# A nanobody interface on a bacterial cupin

A loop histidine, whose ring can both stack and form hydrogen bonds, marks this site on a bacterial cupin domain-containing protein. None of the binders below has been made or assayed, and their structures and binding effects are all predictions.

Target sequence: MDVKLKHLESIPAYRGPHAIEGIRFRPAGSALGVSAWGMNVLEIDAGCTHYPEHDHAGDGQEEVYVVLRGSARLRVGDHETELVEGDLVRVGPDTVRKILPGDRGVTVLALGGTPGKVFESSLG

Starting nanobody (VHH) sequence: QVQLQESGGGLVQPGGSLRLSCAASGTNVGGSVMGWYRQAPGKERELVASILPFGITIYAESVEGRFTISRDNVKNTLYLQMNSLKPEDTAMYYCRDDINDSWGQGTQVTVSS

Numbering is sequential along each chain rather than by an antibody scheme. At the start, the binder's CDR2 surrounds that histidine, target H18, while CDR1 lies by target W37 and CDR3 by target Y14. Substitutions are always in the binder, and each mutant is built on and compared with the incumbent, the best design so far.

## CDR3 and the histidine loop

The first substitution is D to S at position 98, where the CDR3 aspartate lies against target Y14 and hydrogen-bonds to it. This mutant is predicted to underperform the incumbent. It cannot be placed reliably on the target, so its contacts are unknown, but serine may be too short to replace the carboxylate.

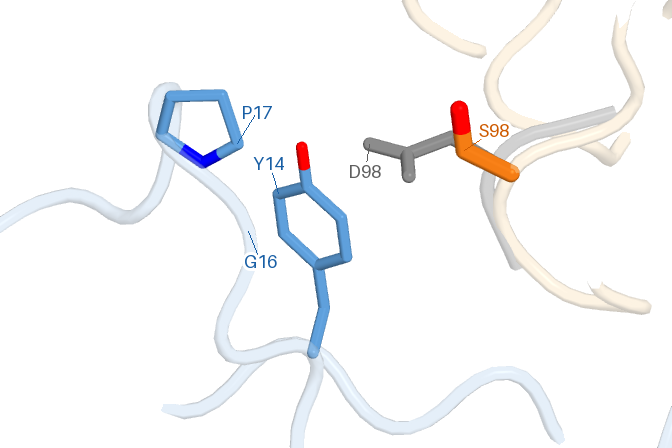
D to S at position 98 near target Y14, G16 and P17, with the old side chain gray, the new one orange and target residues blue. Each close-up shows one of several predicted models, with close polar atoms joined by dashes; the text follows the consensus of the predictions, so the two can differ.

In CDR2, binder L52 rests on target H18. After L to S at position 52, predicted affinity improves, and this mutant becomes the incumbent. Serine keeps that contact. Binder V33 now reaches target H18 and binder I58 reaches target P17, although binder S50 loses its packing against the histidine. The smaller side chain probably lets the loop settle closer.

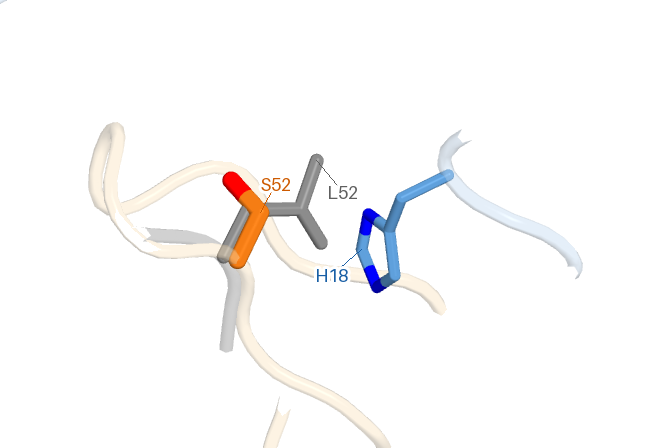
L to S at position 52, beside target H18.

## The aromatic pocket and the helix

The next mutant combines N to L at position 28 with F to Y at position 54. The CDR1 asparagine touches target W37, and the CDR2 phenylalanine occupies a pocket of target F25, L42, Y51, P52 and H54. Modelled binding goes down. Leucine finds no lasting partner, tyrosine loses target L42, and the backbone hydrogen bond from binder G31 to target N40 disappears. A hydroxyl may suit this pocket poorly, though either substitution could be responsible.

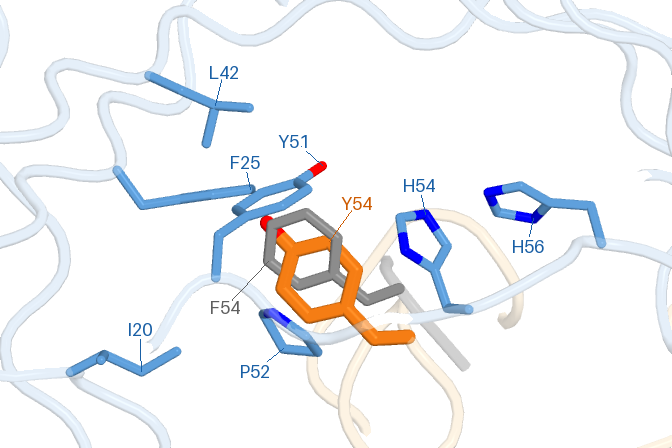
F to Y at position 54, among target F25, L42, Y51, P52 and H54.

Consider N to I at position 100, where the CDR3 asparagine hydrogen-bonds to S30 in a target helix. Expected affinity is neither raised nor lowered, and the incumbent stays. Isoleucine only grazes that serine, suggesting that the bond contributes little.

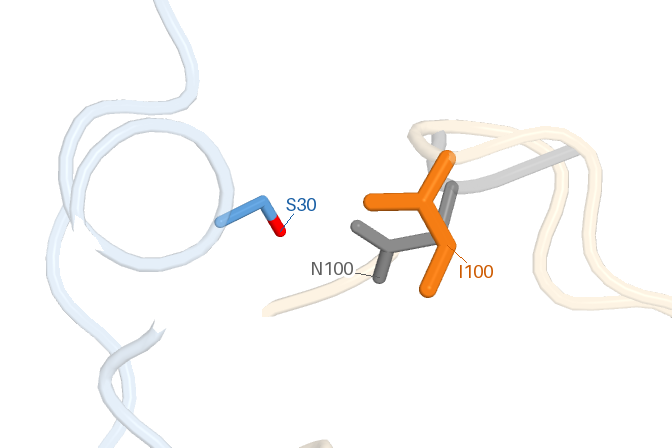
N to I at position 100, beside target S30.

S to D at position 52 comes with N to T at position 100, replacing the residues that meet target H18 and S30 respectively. This mutant is predicted to outbind the incumbent, and both substitutions are carried forward. Aspartate adds a hydrogen bond to the histidine, while threonine merely brushes the helix. A carboxylate is a natural partner for an imidazole NH and plausibly explains the gain, but it is not tried alone.

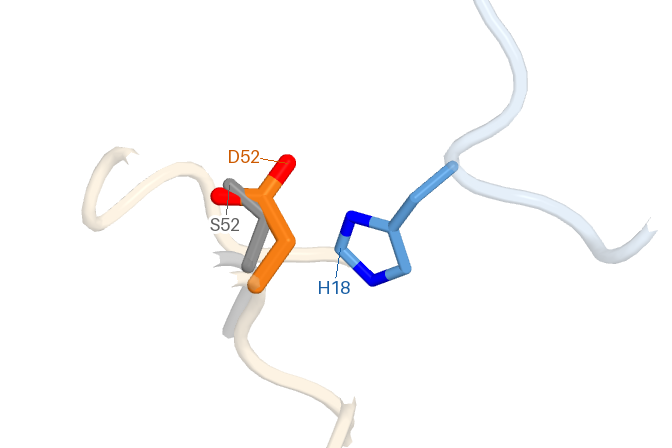
S to D at position 52, beside target H18.

## CDR1 and the central strands

The following mutant carries G to A at position 30, G to Y at 31, F to V at 54 and I to T at 58. The glycines respectively skim target Q61 and bond through the backbone to target N40; the phenylalanine fills its pocket, and the isoleucine covers target P17 and H18. Predicted affinity is reduced. Tyrosine contacts the strands extensively and hydrogen-bonds to target E63, but valine loses target I20 and L42, and threonine largely leaves the histidine loop. These losses may outweigh the new contacts, or the tyrosine may itself crowd the site.

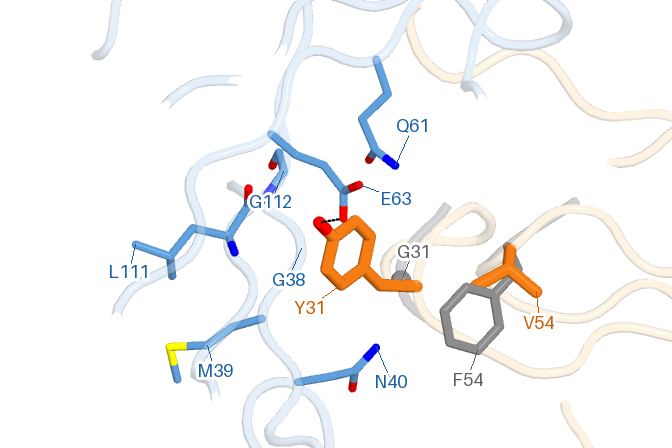
G to Y at position 31 and F to V at 54, with target N40, Q61, E63, L111 and G112.

Next come G to L at position 26, T to S at 27, S to H at 50 and F to M at 54. The first two lie loosely by target S35, the serine hydrogen-bonds to target H18, and the phenylalanine sits in its pocket. Computed binding falls. Histidine leans on target P17 and H18 without the hydrogen bond, methionine misses target I20 and L42, and binder D98 loses its bond to target Y14. Any of these could contribute.

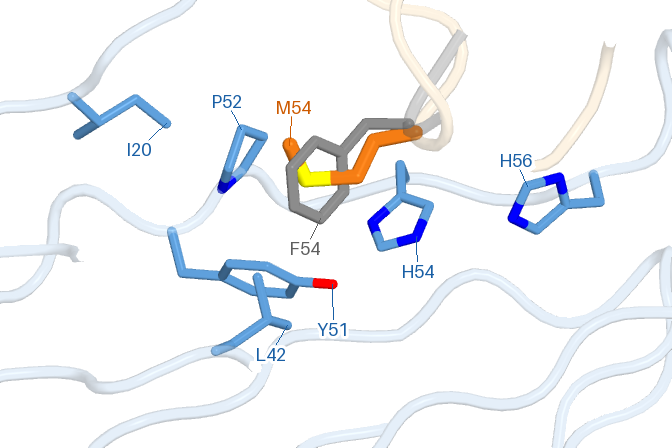
F to M at position 54, among target I20, L42, Y51, P52 and H54.

Consider N to Y at position 28, S to I at 32, V to I at 33 and I to T at 56. The outgoing residues meet target S35 and W37, S30 (faintly), Y14 and H18, and P52, respectively. Predicted affinity is raised, and all four enter the incumbent. Tyrosine spreads over target W37, G38, G112 and G113 and hydrogen-bonds to T114, while binder I33 extends to target F25. Positions 32 and 56 make only light contact. Glycines leave a flat surface that should suit a ring, though the credit cannot be apportioned.

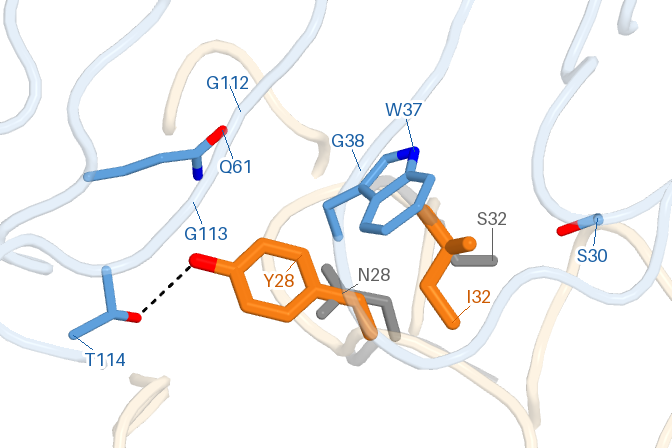
N to Y at position 28 and S to I at 32, with target S30, W37, G38, G112, G113 and T114.

## The target's Y14 and F25 surface

Binder I99 lies against target Y14, P27 and S30. With I to L at position 99, the mutant is predicted to match the incumbent, which is retained. Leucine reaches target F25 as binder I33 loses it, so the change looks like an even exchange.

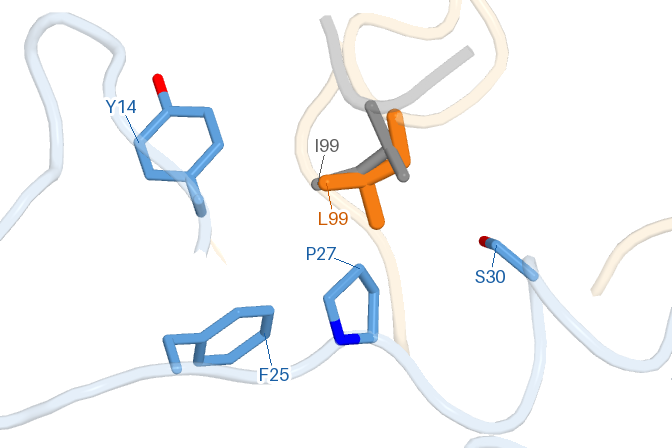
I to L at position 99, with target Y14, F25, P27 and S30.

Another mutant combines Y to N at position 28, I to V at 33, T to R at 56 and I to F at 99. The tyrosine covers target W37 and the nearby glycines, both isoleucines meet target Y14, and the threonine skims target H18 and P52. Modelled affinity is essentially unchanged, so none is kept. Asparagine retains only target W37 and valine loses target F25. However, phenylalanine reaches F25, and arginine touches target I20 and P52 and bonds to the backbone of H18. Gains and losses may cancel.

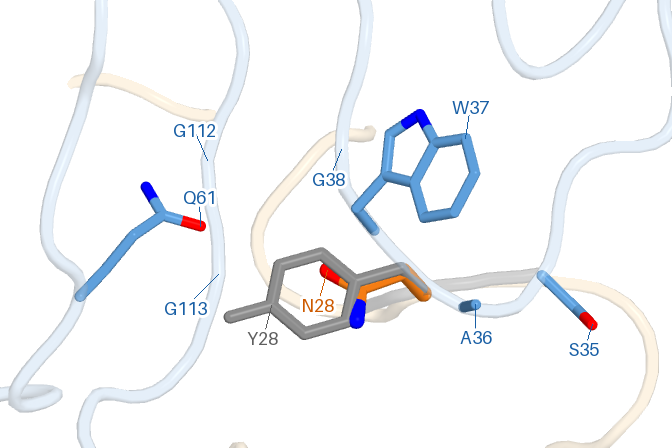
Y to N at position 28, with target W37, G38, G112 and G113.

## CDR1 and the flanks of the histidine

G to S at position 26 accompanies G to D at 30. The first glycine brushes target V34 and S35, and the second forms a backbone hydrogen bond to target Q61. Predicted binding goes down. The binder shifts, losing hydrogen bonds from its G31 to target N40 and from its D52 to target H18. Aspartate, which only grazes N40, may disturb a loop shape that glycine permits.

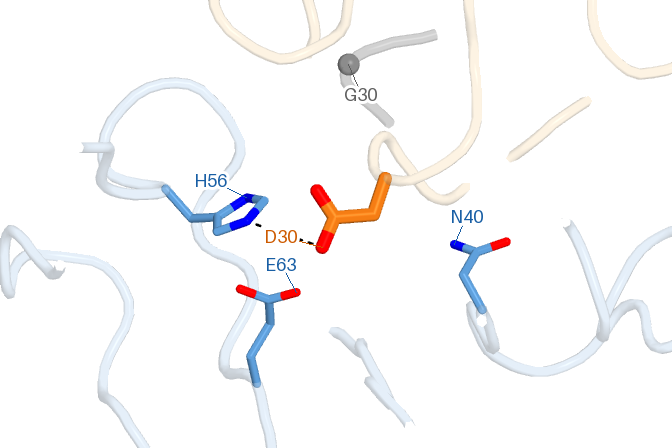
G to D at position 30 near target N40, H56 and E63, with the old binder laid onto the new pose.

Consider Y to H at position 28, I to W at 33, F to S at 54 and I to H at 58. These residues cover target W37, F25, the aromatic pocket and P17, respectively. Expected affinity is sharply lowered. No dependable binding arrangement emerges, so the cause is uncertain; an emptied pocket and a bulky tryptophan are both candidates.

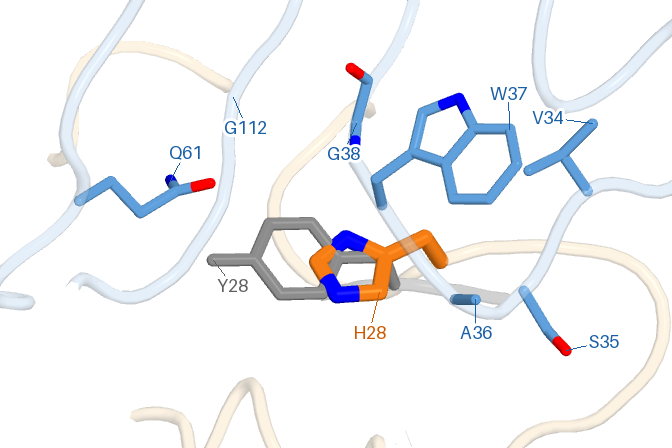
Y to H at position 28, near target S35, W37, G38 and G112.

Binder S50 hydrogen-bonds to target H18. With S to R at position 50 alone, the mutant is predicted to fall far short of the incumbent. Arginine presses against target P17 and H18 without that bond, and binder I33, F54 and D98 each lose packing. The long, positive side chain probably pries the surfaces apart.

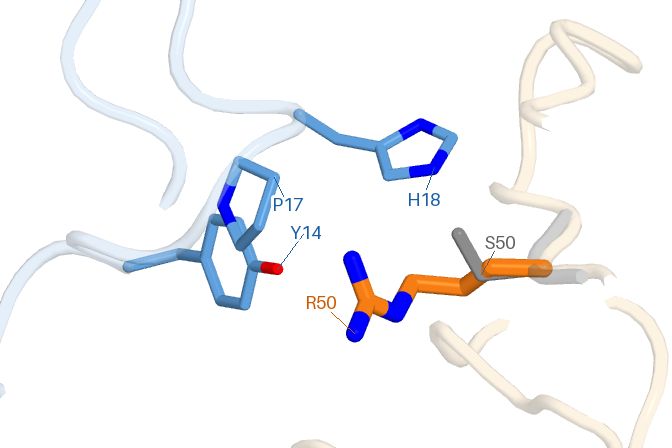
S to R at position 50, with target Y14, P17 and H18.

The next substitutions are G to K at position 26, S to D at 50, I to N at 51 and T to I at 57. Only the serine has a firm contact, its bond to target H18. Predicted affinity is reduced. Aspartate preserves that bond, but binder I33, F54 and D98 again lose some packing. A carboxylate so near binder D52 may be unfavorable, or asparagine at 51 may unsettle CDR2.

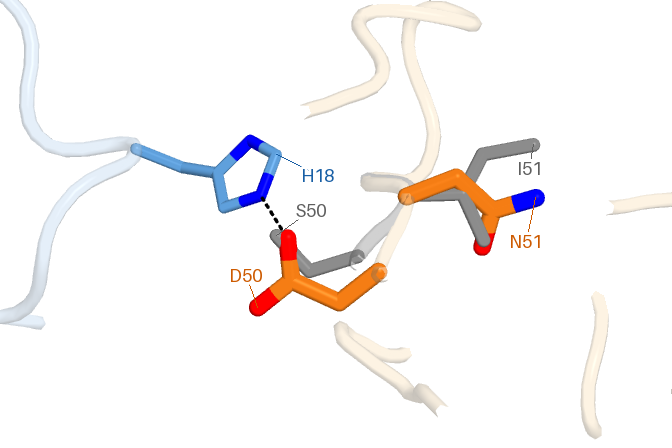
S to D at position 50 and I to N at 51, beside target H18.

Y to V at position 28 is paired with S to R at 50, replacing the ring on target W37 and the hydroxyl bonded to target H18. Computed binding drops steeply, and the binder's placement becomes uncertain. Arginine alone already causes a large predicted loss, so little can be inferred about valine.

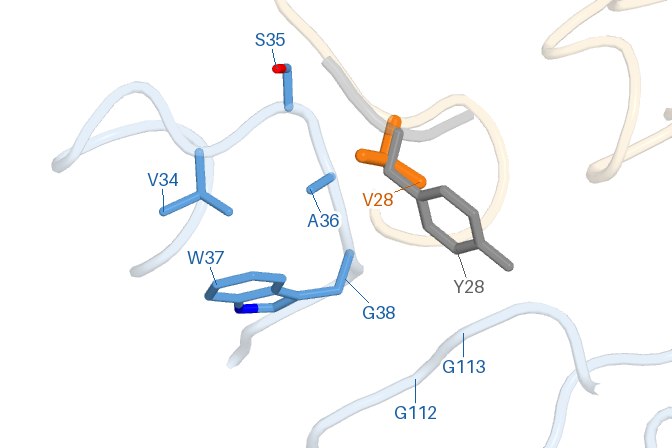
Y to V at position 28 near target W37, G38 and G112, with the mutant laid onto the earlier design's pose.

Consider I to L at position 33, I to L at 51, F to T at 54 and T to I at 56. Position 33 meets target Y14, H18 and F25, position 54 fills the pocket, and the others touch only lightly. Predicted affinity is lowered. Leucine at 33 keeps its partners and isoleucine at 56 rests on target P52, but threonine misses target I20 and L42, and binder D52 loses its hydrogen bond. An underfilled pocket is a likely contributor.

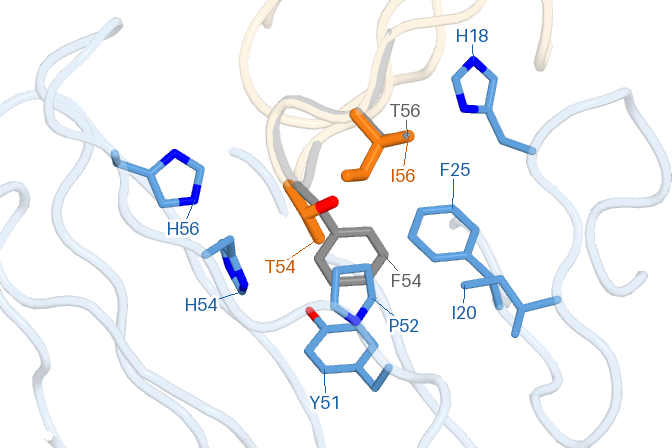
F to T at position 54 and T to I at 56, with target H18, I20, Y51, P52 and H54.

## What the site asks of a binder

The best design is the incumbent, carrying Y28, I32, I33, D52, T56 and T100. It is predicted to bind far better than the starting nanobody, with a confidently modelled interface.

Final sequence: QVQLQESGGGLVQPGGSLRLSCAASGTYVGGIIMGWYRQAPGKERELVASIDPFGTTIYAESVEGRFTISRDNVKNTLYLQMNSLKPEDTAMYYCRDDITDSWGQGTQVTVSS

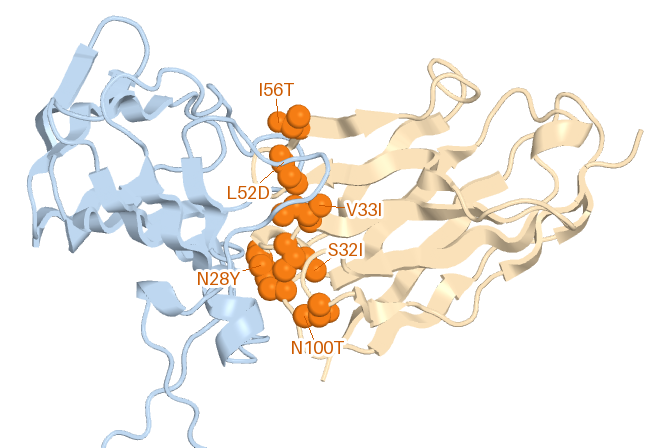
The final complex, with the target pale blue, the binder pale orange and side chains that differ from the start as orange spheres.

The predictions favor compact polar partners for target H18: serine at binder position 50 and aspartate at 52. They also favor aspartate at 98 against target Y14, and phenylalanine at 54, reaching target I20 and L42. Every replacement of that phenylalanine belongs to a mutant predicted to bind less well, though none is isolated.

Hydrophobic side chains at binder positions 33, 58 and 99 cover target Y14, P17, F25 and P27. Tyrosine at 28 suits the surface beside target W37 but appears replaceable when other positions change too. Glycines at 30 and 31 supply backbone hydrogen bonds, and framework R71 and N73 engage target D59. Position 100 is tolerant.

The predictions argue most clearly against arginine at binder position 50 and serine at 98, and more tentatively against shrinking position 54 or adding side chains at 30 and 31.